Substitutions in an antibody Fv against ribosomal protein bS6

The target is small ribosomal subunit protein bS6 from Actinomycetota: MTKGGDAVLRQYELMTIHRPELTEGEYQQKVSELSEFLANQGAVNHETDSWGKRRLAYKIDHVSEGYYTVSRFESAPAAVDALRRVLSLADDVLRHKVVRPES

The starting Fv, numbered sequentially along each chain: VH: EVQLQQSGAELVRPGALVKLSCKASGFIFTDYYLHWVKQRPEQGLEWIGWILLLSGKTIYDPRFRGKASITADTSSNTAYLQLSSLTSEDAAVYYCATYLLFSSRAMKYWGQGTTLTVSA VL: DIQMTQSPSSLFASLGGKVTITCKASQDISITLAWFQHKPGKGPRLLIHYASRLRPGIPSRFSGSGSGRDYSFSISNLEPEDIATYYCLQYLNLYTFGGGTKLEIK

Here is the predicted structure of the unmutated complex.
């Protein structure tokens, strides 16, 4: 337990699905925005794995495919709260899910 | 609700410098891009540039480089457009506009505009 | 850089009628096109983005279509509040507005 003032960082995994209508360049811009947002929130060790455009298991908002991205990072829980809020409002994000990987 | 309140009308002399402001409320300021747009009555709308409020990074239309400077103060939720070496061609209405990170780049929220008059 | 040619520059139409405005891009913009309504004394209002997607709260009598370089915007069942100037905007590479279309209703 760290009561000396520093925030406790935890590992997170974020999956996002972006709309298929985006061009590859627009999609890469959204991924870059995610990295910049996380860094501003104090996240470290951010790694991104782009799976490309894939079929969805079920339709979301009348589309059957999307760009899958998996990001791994370490941050305070507050950064994840901020991230979930922004992604929930974003026009071009079909779905997002944050989990804590088991170790 | 997202609201953008722009500063009042300005009357300035040729060759001077002016700084217009755009104060935001109702949203987390640093989650947005902020744009400036120029409108002359006979010329329609012209995009000047944007600032990514998270980082302070700016991008300008080439026609406005050297003329316009976009800045922001995150502690007061205010963005600024500075215009230098004013001429009659700078007389216009100036709008600020925003869109959210991870969203369509089409500017969703707009200020009411600021009229700039340059006395000859 | 991408130029946008918007036609016509002005229109007269009757209440309850329909108008169509076009924008042509100098290159393929892959549906990265928006339509704005602009009334004097106010900031522009975003109506449509991605060429055809209406923003929440915008009446369905507004519509957009197109692809590649050629895009159209229509207003059906014209109402008095539709008196405005309308602009297209490409946002694929930087930002370029069309020249605008002033709509008047008789």
């Amino acid at each position: 337990m760290t009561k000396g003032g520093d925030a406790v960082l935890r590992q997170y995994e974020l999956m996002t699905i972006h709309r298929p209508e985006l061009t590859e360049g627009e999609y890469q811009q959204k991924v870059s925005e995610l990295s910049e947002f996380l860094a501003n929130q104090g996240a470290v060790n951010h790694e991104t794995d782009s799976w490309g455009k894939r079929r969805l298991a079920y339709k979301i908002d009348h589309v059957s495919e999307g760009y899958y991205t998996v990001s791994r990072f370490e941050s305070a829980p507050a950064a994840v709260d901020a991230l979930r809020r922004v992604l929930s409002l974003a026009d071009d994000v079909l779905r997002h899910k944050v989990v804590r990987p088991e170790s | 609700e997202v609201q953008l309140q722009q500063s009042g009308a300005e009357l300035v002399r040729p060759g001077a410098l002016v700084k217009l402001s755009c104060k935001a409320s109702g949203f987390i300021f640093t989650d947005y891009y902020l744009h400036w747009v120029k409108q002359r009555p006979e010329q329609g709308l012209e995009w000047i540039g944007w600032i990514l409020l998270l980082s302070g990074k700016t991008i300008y239309d080439p026609r406005f480089r050297g003329k316009a400077s976009i800045t922001a103060d995150t502690s007061s939720n205010t963005a600024y457009l500075q215009l230098s070496s004013l001429t009659s061609e700078d007389a216009a209405v100036y709008y600020c506009a925003t869109y959210l990170l991870f969203s369509s780049r089409a500017m969703k929220y707009w200020g009411q505009g600021t009229t700039l008059t340059v006395s000859a | 850089d991408i130029q946008m040619t918007q036609s016509p520059s002005s229109l007269f139409a009757s209440l309850g009628g329909k108008v169509t405005i076009t924008c042509k891009a100098s290159q393929d913009i892959s549906i990265t096109l928006a339509w704005f309504q602009h009334k004097p004394g106010k900031g522009p209002r975003l109506l449509i983005h991605y060429a055809s997607r209406l923003r929440p709260g915008i009446p369905s009598r507004f519509s957009g279509s197109g692809s590649g370089r050629d895009y159209s915007f229509s207003i059906s069942n014209l109402e008095p509040e539709d008196i405005a100037t309308y602009y297209c905007l490409q946002y694929l590479n930087l930002y370029t507005f069309g020249g605008g279309t002033k709509l008047e209703i008789k």

Every structure and outcome here comes from computational prediction, and none from measurement.

1. Heavy F102->H, in CDR-H3, gives what is predicted to be a far poorer binder than the starting design, our baseline. The phenylalanine lies against target E33, L34, F37, V86 and L87, a largely hydrophobic patch on the helices, while its backbone hydrogen-bonds to E33 and D92. The histidine mutant cannot be placed on the target with confidence, so we have no new contacts to read. Perhaps the imidazole gives up nonpolar packing without finding well-placed partners for its nitrogens. We keep the phenylalanine.

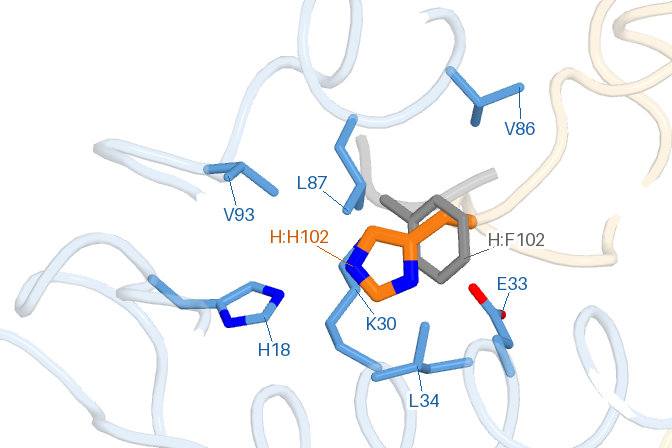
Heavy F102->H among target H18, K30, E33, L34, V86, L87 and V93, with the old side chain in gray, the new one in orange and the target's residues in blue. In every panel, a dashed line is a polar contact in that particular model; the text goes by what most predictions agree on, which may be fewer bonds.

2. Heavy Y33->H, in CDR-H1, is expected to leave the Fv binding much less tightly. The tyrosine both rests against target E33 and hydrogen-bonds to it. Histidine stays in contact but loses the bond, and a new contact between light L92 and target T23 does not make up the difference. The shorter side chain presumably cannot put a donor where the tyrosine holds its hydroxyl. The baseline stands.

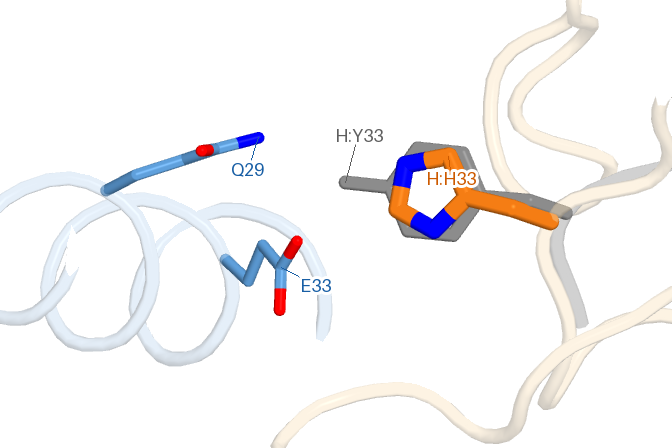
Heavy Y33->H, shown with target Q29 and E33.

3. The heavy L54->F mutant, altered in CDR-H2, performs better than the baseline in the prediction. Leucine and phenylalanine touch the same stretch of target helix, E36, F37 and N40, but the ring offers a broader, flatter surface and may cover it better, especially beside the aromatic F37. The surroundings adjust too. Heavy K57 gains a salt bridge to target E36 as heavy S55 loses its hydrogen bond there, heavy L101 comes off target E33, and heavy F102 loses its backbone bond to target D92. The net result is favorable, and this mutant becomes the baseline.

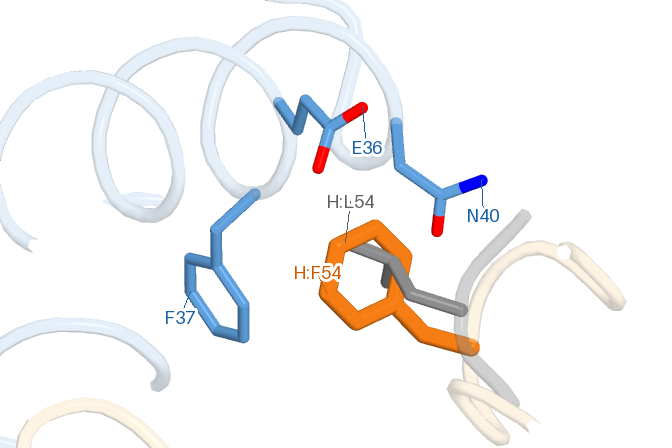
Heavy L54->F beside target E36, F37 and N40.

4. Heavy D31->Q in CDR-H1, together with heavy K57->N in CDR-H2, makes what is modelled as a poorer binder. In the baseline, heavy D31 forms a salt bridge with target R85, and heavy K57 forms one with target E36. The glutamine keeps only the aspartate's contact with target V86, and the asparagine meets E36 through a hydrogen bond. Heavy S55 recovers its bond to E36, while heavy I28 slips off R85. Trading ion pairs for neutral amides is a plausible cost, but this mutant cannot tell us which substitution matters. Neither is kept.

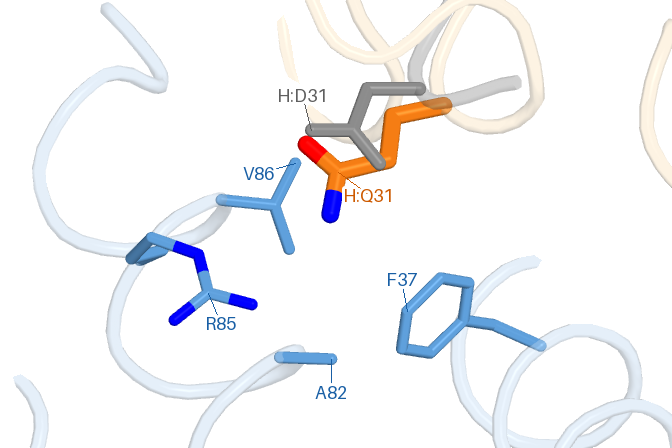
Heavy D31->Q with target F37, A82, R85 and V86.

5. With heavy K57->R in CDR-H2 and light T32->K in CDR-L1, the Fv is predicted to bind more tightly. The arginine preserves the salt bridge to target E36. The light-chain threonine simply lies against target E26, whereas the lysine adds a salt bridge to it and reaches the backbone of target E21 with a hydrogen bond. Heavy S55 regains E36 and heavy L101 regains target E33, although light Y50 leaves target L22 and light R55 loses its salt bridge to target D91. Long basic side chains seem well matched to these glutamates, but the credit belongs to the pair. Both go into the baseline.

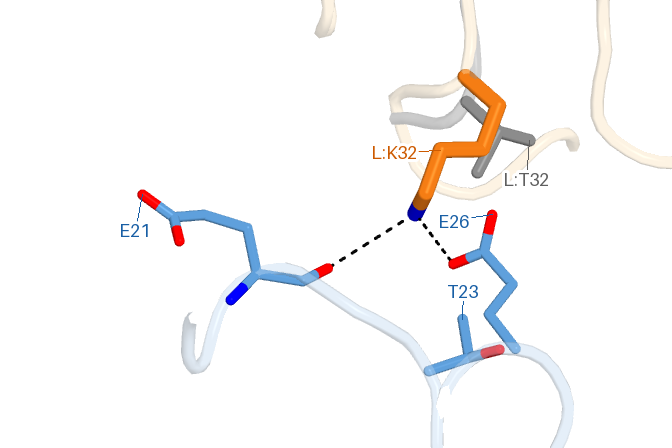
Light T32->K with target E21, T23 and E26.

6. The mutant with heavy F54->Y in CDR-H2 and light Y50->R in CDR-L2 is predicted to perform far worse than the baseline. The new tyrosine retains the packing on target E36, F37 and N40 and adds a hydrogen bond to the F37 backbone. On the light chain, a tyrosine that both covers and hydrogen-bonds to target D92 gives way to an arginine that forms a salt bridge with it. Heavy S55 loses its bond to E36. These contacts hardly account for so large a drop. Lost ring packing on D92 or the cost of burying a hydroxyl could contribute, but we cannot separate them, and both substitutions are dropped.

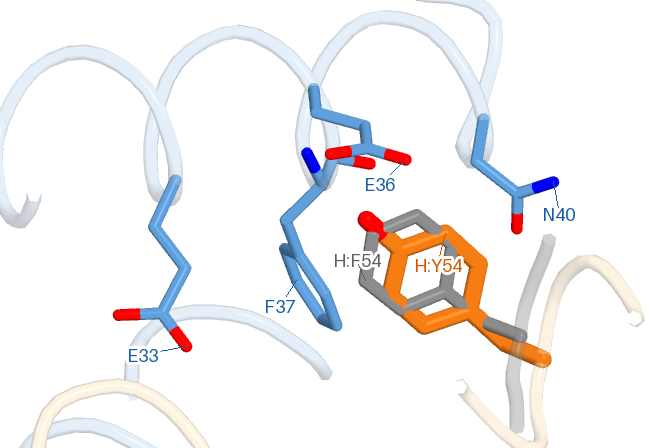
Heavy F54->Y next to target E33, E36, F37 and N40.

7. Heavy F102->Y, in CDR-H3, is computed to be a poorer binder than the baseline. The ring still contacts target E33, L34, V86 and L87, the side chain gains a hydrogen bond to the E33 backbone, and the main-chain bond to target D92 returns. However, the contact with target F37 goes, and heavy L100 comes away from V86. My reading is that accommodating the hydroxyl shifts an already bulky residue, at a cost the new bonds do not repay. The baseline is unchanged.

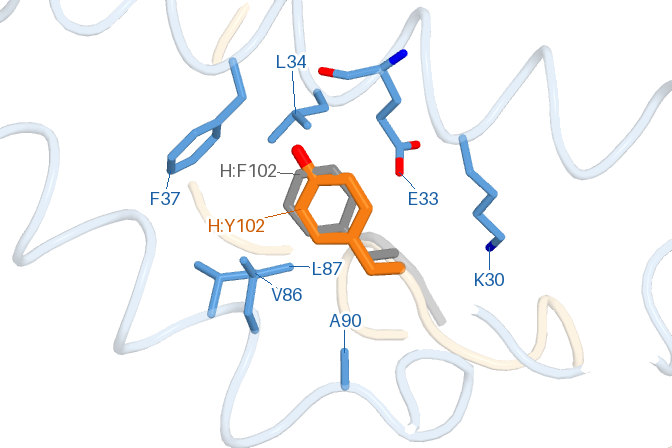
Heavy F102->Y among target K30, E33, L34, F37, V86, L87 and A90.

8. Heavy F102->N, at the same position, is expected to tighten binding. Asparagine gives up the ring's contacts with target F37, V86 and L87, and heavy L100 again leaves V86. In exchange, the side chain hydrogen-bonds to target H18, E33 and the K30 backbone, and it fits against K30, L34 and V93. Its own backbone keeps the bond to E33 and recovers the one to target D92. The site evidently has polar groups that a compact amide, both donor and acceptor, can satisfy. Since histidine and tyrosine fare badly, I infer that size and hydrogen-bond geometry matter more than polarity as such. This is the new baseline.

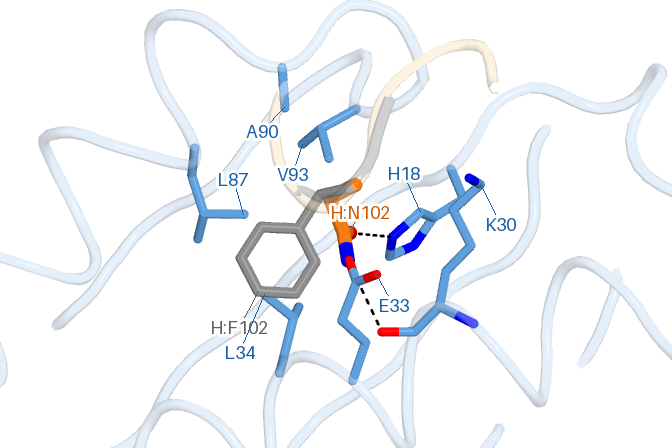
Heavy F102->N among target H18, K30, E33, L34, L87, A90 and V93.

9. The heavy L101->I mutant, one residue earlier in CDR-H3, is computed to perform on par with the baseline. Both isomers lie against target E33, F37 and V86. This surface appears to accept an aliphatic side chain of that size wherever the branch falls. The leucine stays.

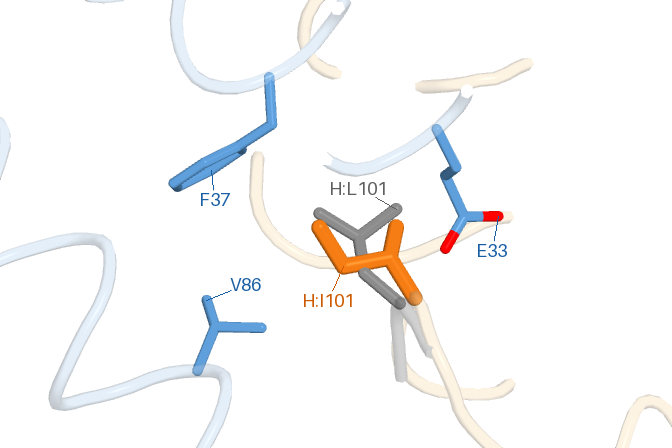
Heavy L101->I with target E33, F37 and V86.

10. Heavy D31->F in CDR-H1, combined with heavy N102->F in CDR-H3, is predicted to yield a poorer binder. At heavy 31, the ring gives up the salt bridge to target R85 and spreads over F37, A82, R85 and V86. At heavy 102, phenylalanine returns to its hydrophobic contacts, and heavy L100 regains V86, but the side-chain bonds to target H18, E33 and the K30 backbone disappear. Mutant 8 makes the reversion the natural suspect, although the ring at heavy 31 is not tested alone. The extra nonpolar contact brings no net benefit, and neither substitution is kept.

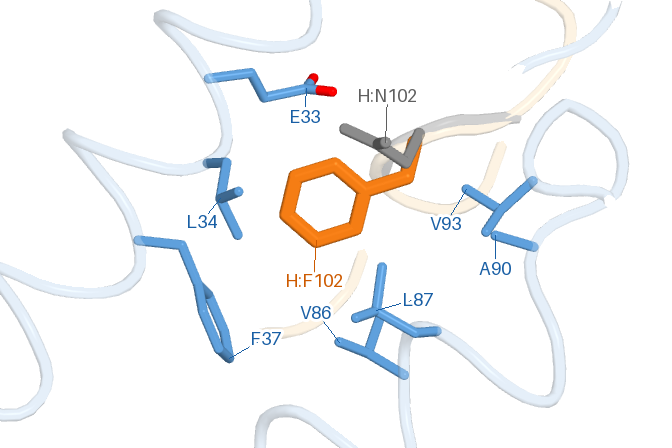
Heavy N102->F among target E33, L34, F37, V86, L87, A90 and V93.

11. Light R53->L, in CDR-L2, leaves the modelled binding about as tight as before. The arginine sits against target R19, bringing like charges together, and leucine removes that pairing while only grazing R19. Around target D91, light R55 regains its salt bridge and heavy S103 gains packing, but heavy S104 loses a backbone hydrogen bond. Either the repulsion is mild, or its relief is offset by the lost contacts. We keep the arginine.

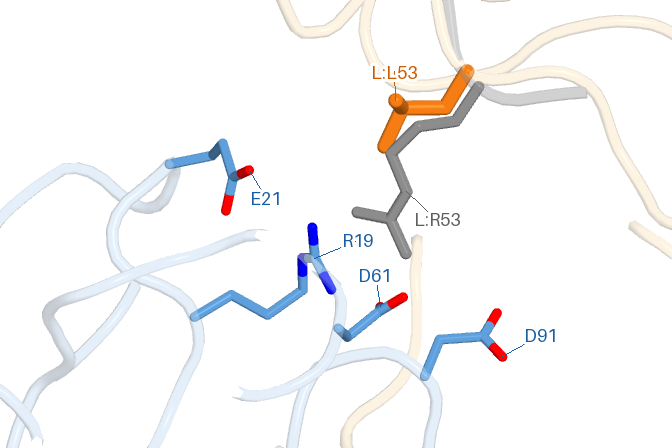
Light R53->L with target R19, E21, D61 and D91.

12. The mutant carrying heavy D31->Q alone, in CDR-H1, is predicted to perform much like the baseline. Glutamine loses the salt bridge to target R85, keeps V86 and adds contact with F37. The ion pair therefore looks dispensable, or at least replaceable by packing. That points toward heavy K57->N as the trouble in mutant 4, with the caveat that the baseline has changed since then. The aspartate remains.

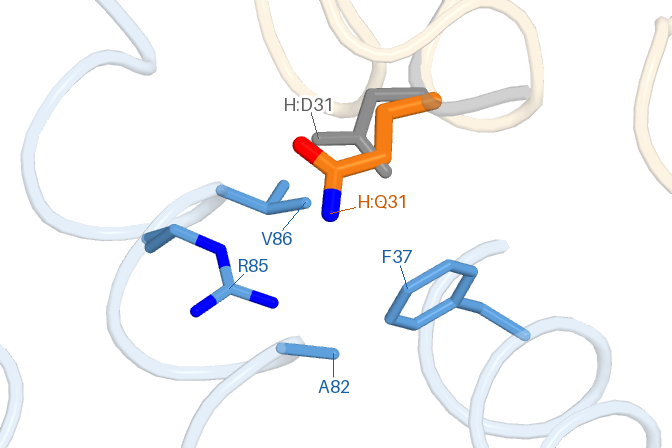
Heavy D31->Q beside target F37, A82, R85 and V86.

13. Heavy T30->K, in CDR-H1, is likely on par with the baseline. The threonine only brushes target F37, and the lysine only brushes target N40, without forming an ion pair. This position seems too peripheral for the added length or charge to matter, and the substitution is not carried forward.

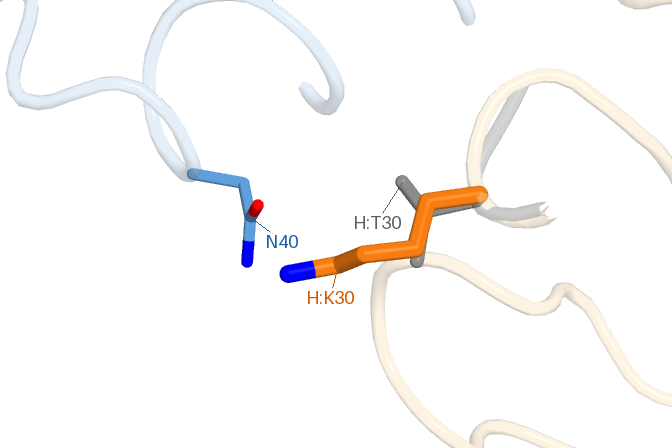
Heavy T30->K near target N40.

14. Heavy D31->H, next door in CDR-H1, is expected to leave the Fv binding about as tightly. Histidine gives up the salt bridge to target R85 and settles against F37, A82 and V86. As with glutamine, a little more packing appears to be a fair exchange for the charge. The baseline keeps its aspartate.

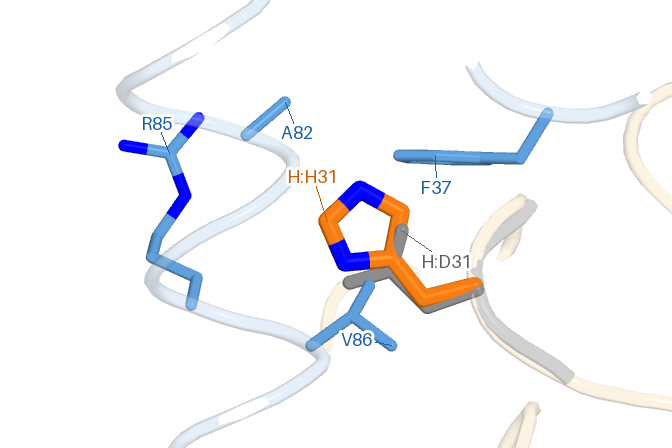
Heavy D31->H with target F37, A82, R85 and V86.

15. The heavy Y33->K mutant, also in CDR-H1, performs far worse than the baseline in the prediction. One might expect lysine to replace the tyrosine's hydrogen bond and packing on target E33 with a salt bridge, but no reliable bound structure emerges, so the contacts offer no explanation. Taken with the histidine result, this suggests that the site needs the full ring and its precisely placed hydroxyl, and that an opposite charge is no substitute. The tyrosine stays.

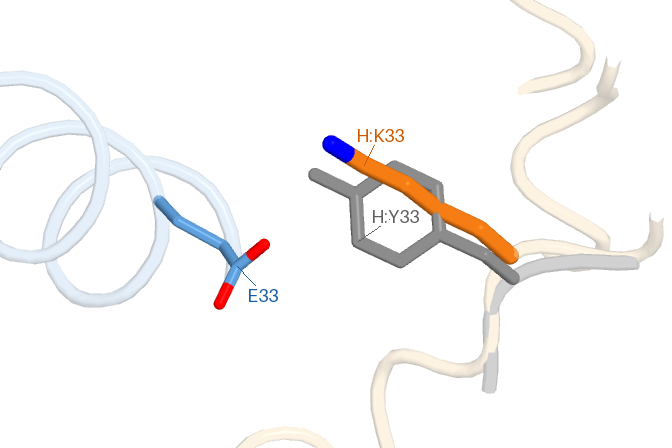
Heavy Y33->K, with the mutant overlaid on the earlier design's pose beside target E33.

The best design overall is mutant 8, which carries heavy L54->F, K57->R and F102->N together with light T32->K. Its modelled interface is confident, and it is predicted to bind far better than the starting Fv.

Its sequence is: VH: EVQLQQSGAELVRPGALVKLSCKASGFIFTDYYLHWVKQRPEQGLEWIGWILLFSGRTIYDPRFRGKASITADTSSNTAYLQLSSLTSEDAAVYYCATYLLNSSRAMKYWGQGTTLTVSA VL: DIQMTQSPSSLFASLGGKVTITCKASQDISIKLAWFQHKPGKGPRLLIHYASRLRPGIPSRFSGSGSGRDYSFSISNLEPEDIATYYCLQYLNLYTFGGGTKLEIK

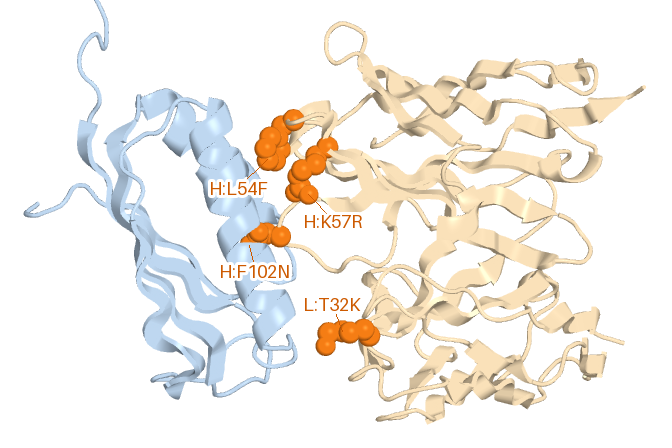
The whole final complex, with the target in pale blue, the Fv in pale orange and the side chains that differ from the start as orange spheres.

The predictions favor a binder anchored around target E33 by heavy 33 and heavy 102. Heavy 33 wants tyrosine, to cover and hydrogen-bond to the glutamate. Heavy 102 does best with asparagine, whose small amide engages target H18, E33 and the K30 backbone, while the main chain of heavy 102 to 104 bonds to the target's D91 and D92 loop. The adjoining nonpolar surface suits phenylalanine at heavy 54, over target F37, and leucine or isoleucine at heavy 101, with heavy L100 resting on target L89 and A90.

Farther out, the predictions favor basic side chains facing the target's glutamates, with heavy R57 on E36 and light K32 on E26, though these are supported only as a pair. Heavy 30, heavy 31 and light 53 tolerate the single substitutions tried, without predicted gain. The substitutions to avoid are histidine or lysine at heavy 33, histidine or tyrosine at heavy 102, and the combination of tyrosine at heavy 54 with arginine at light 50. On this target, a new hydrogen bond or charge appears to help only when the side chain also fits its site.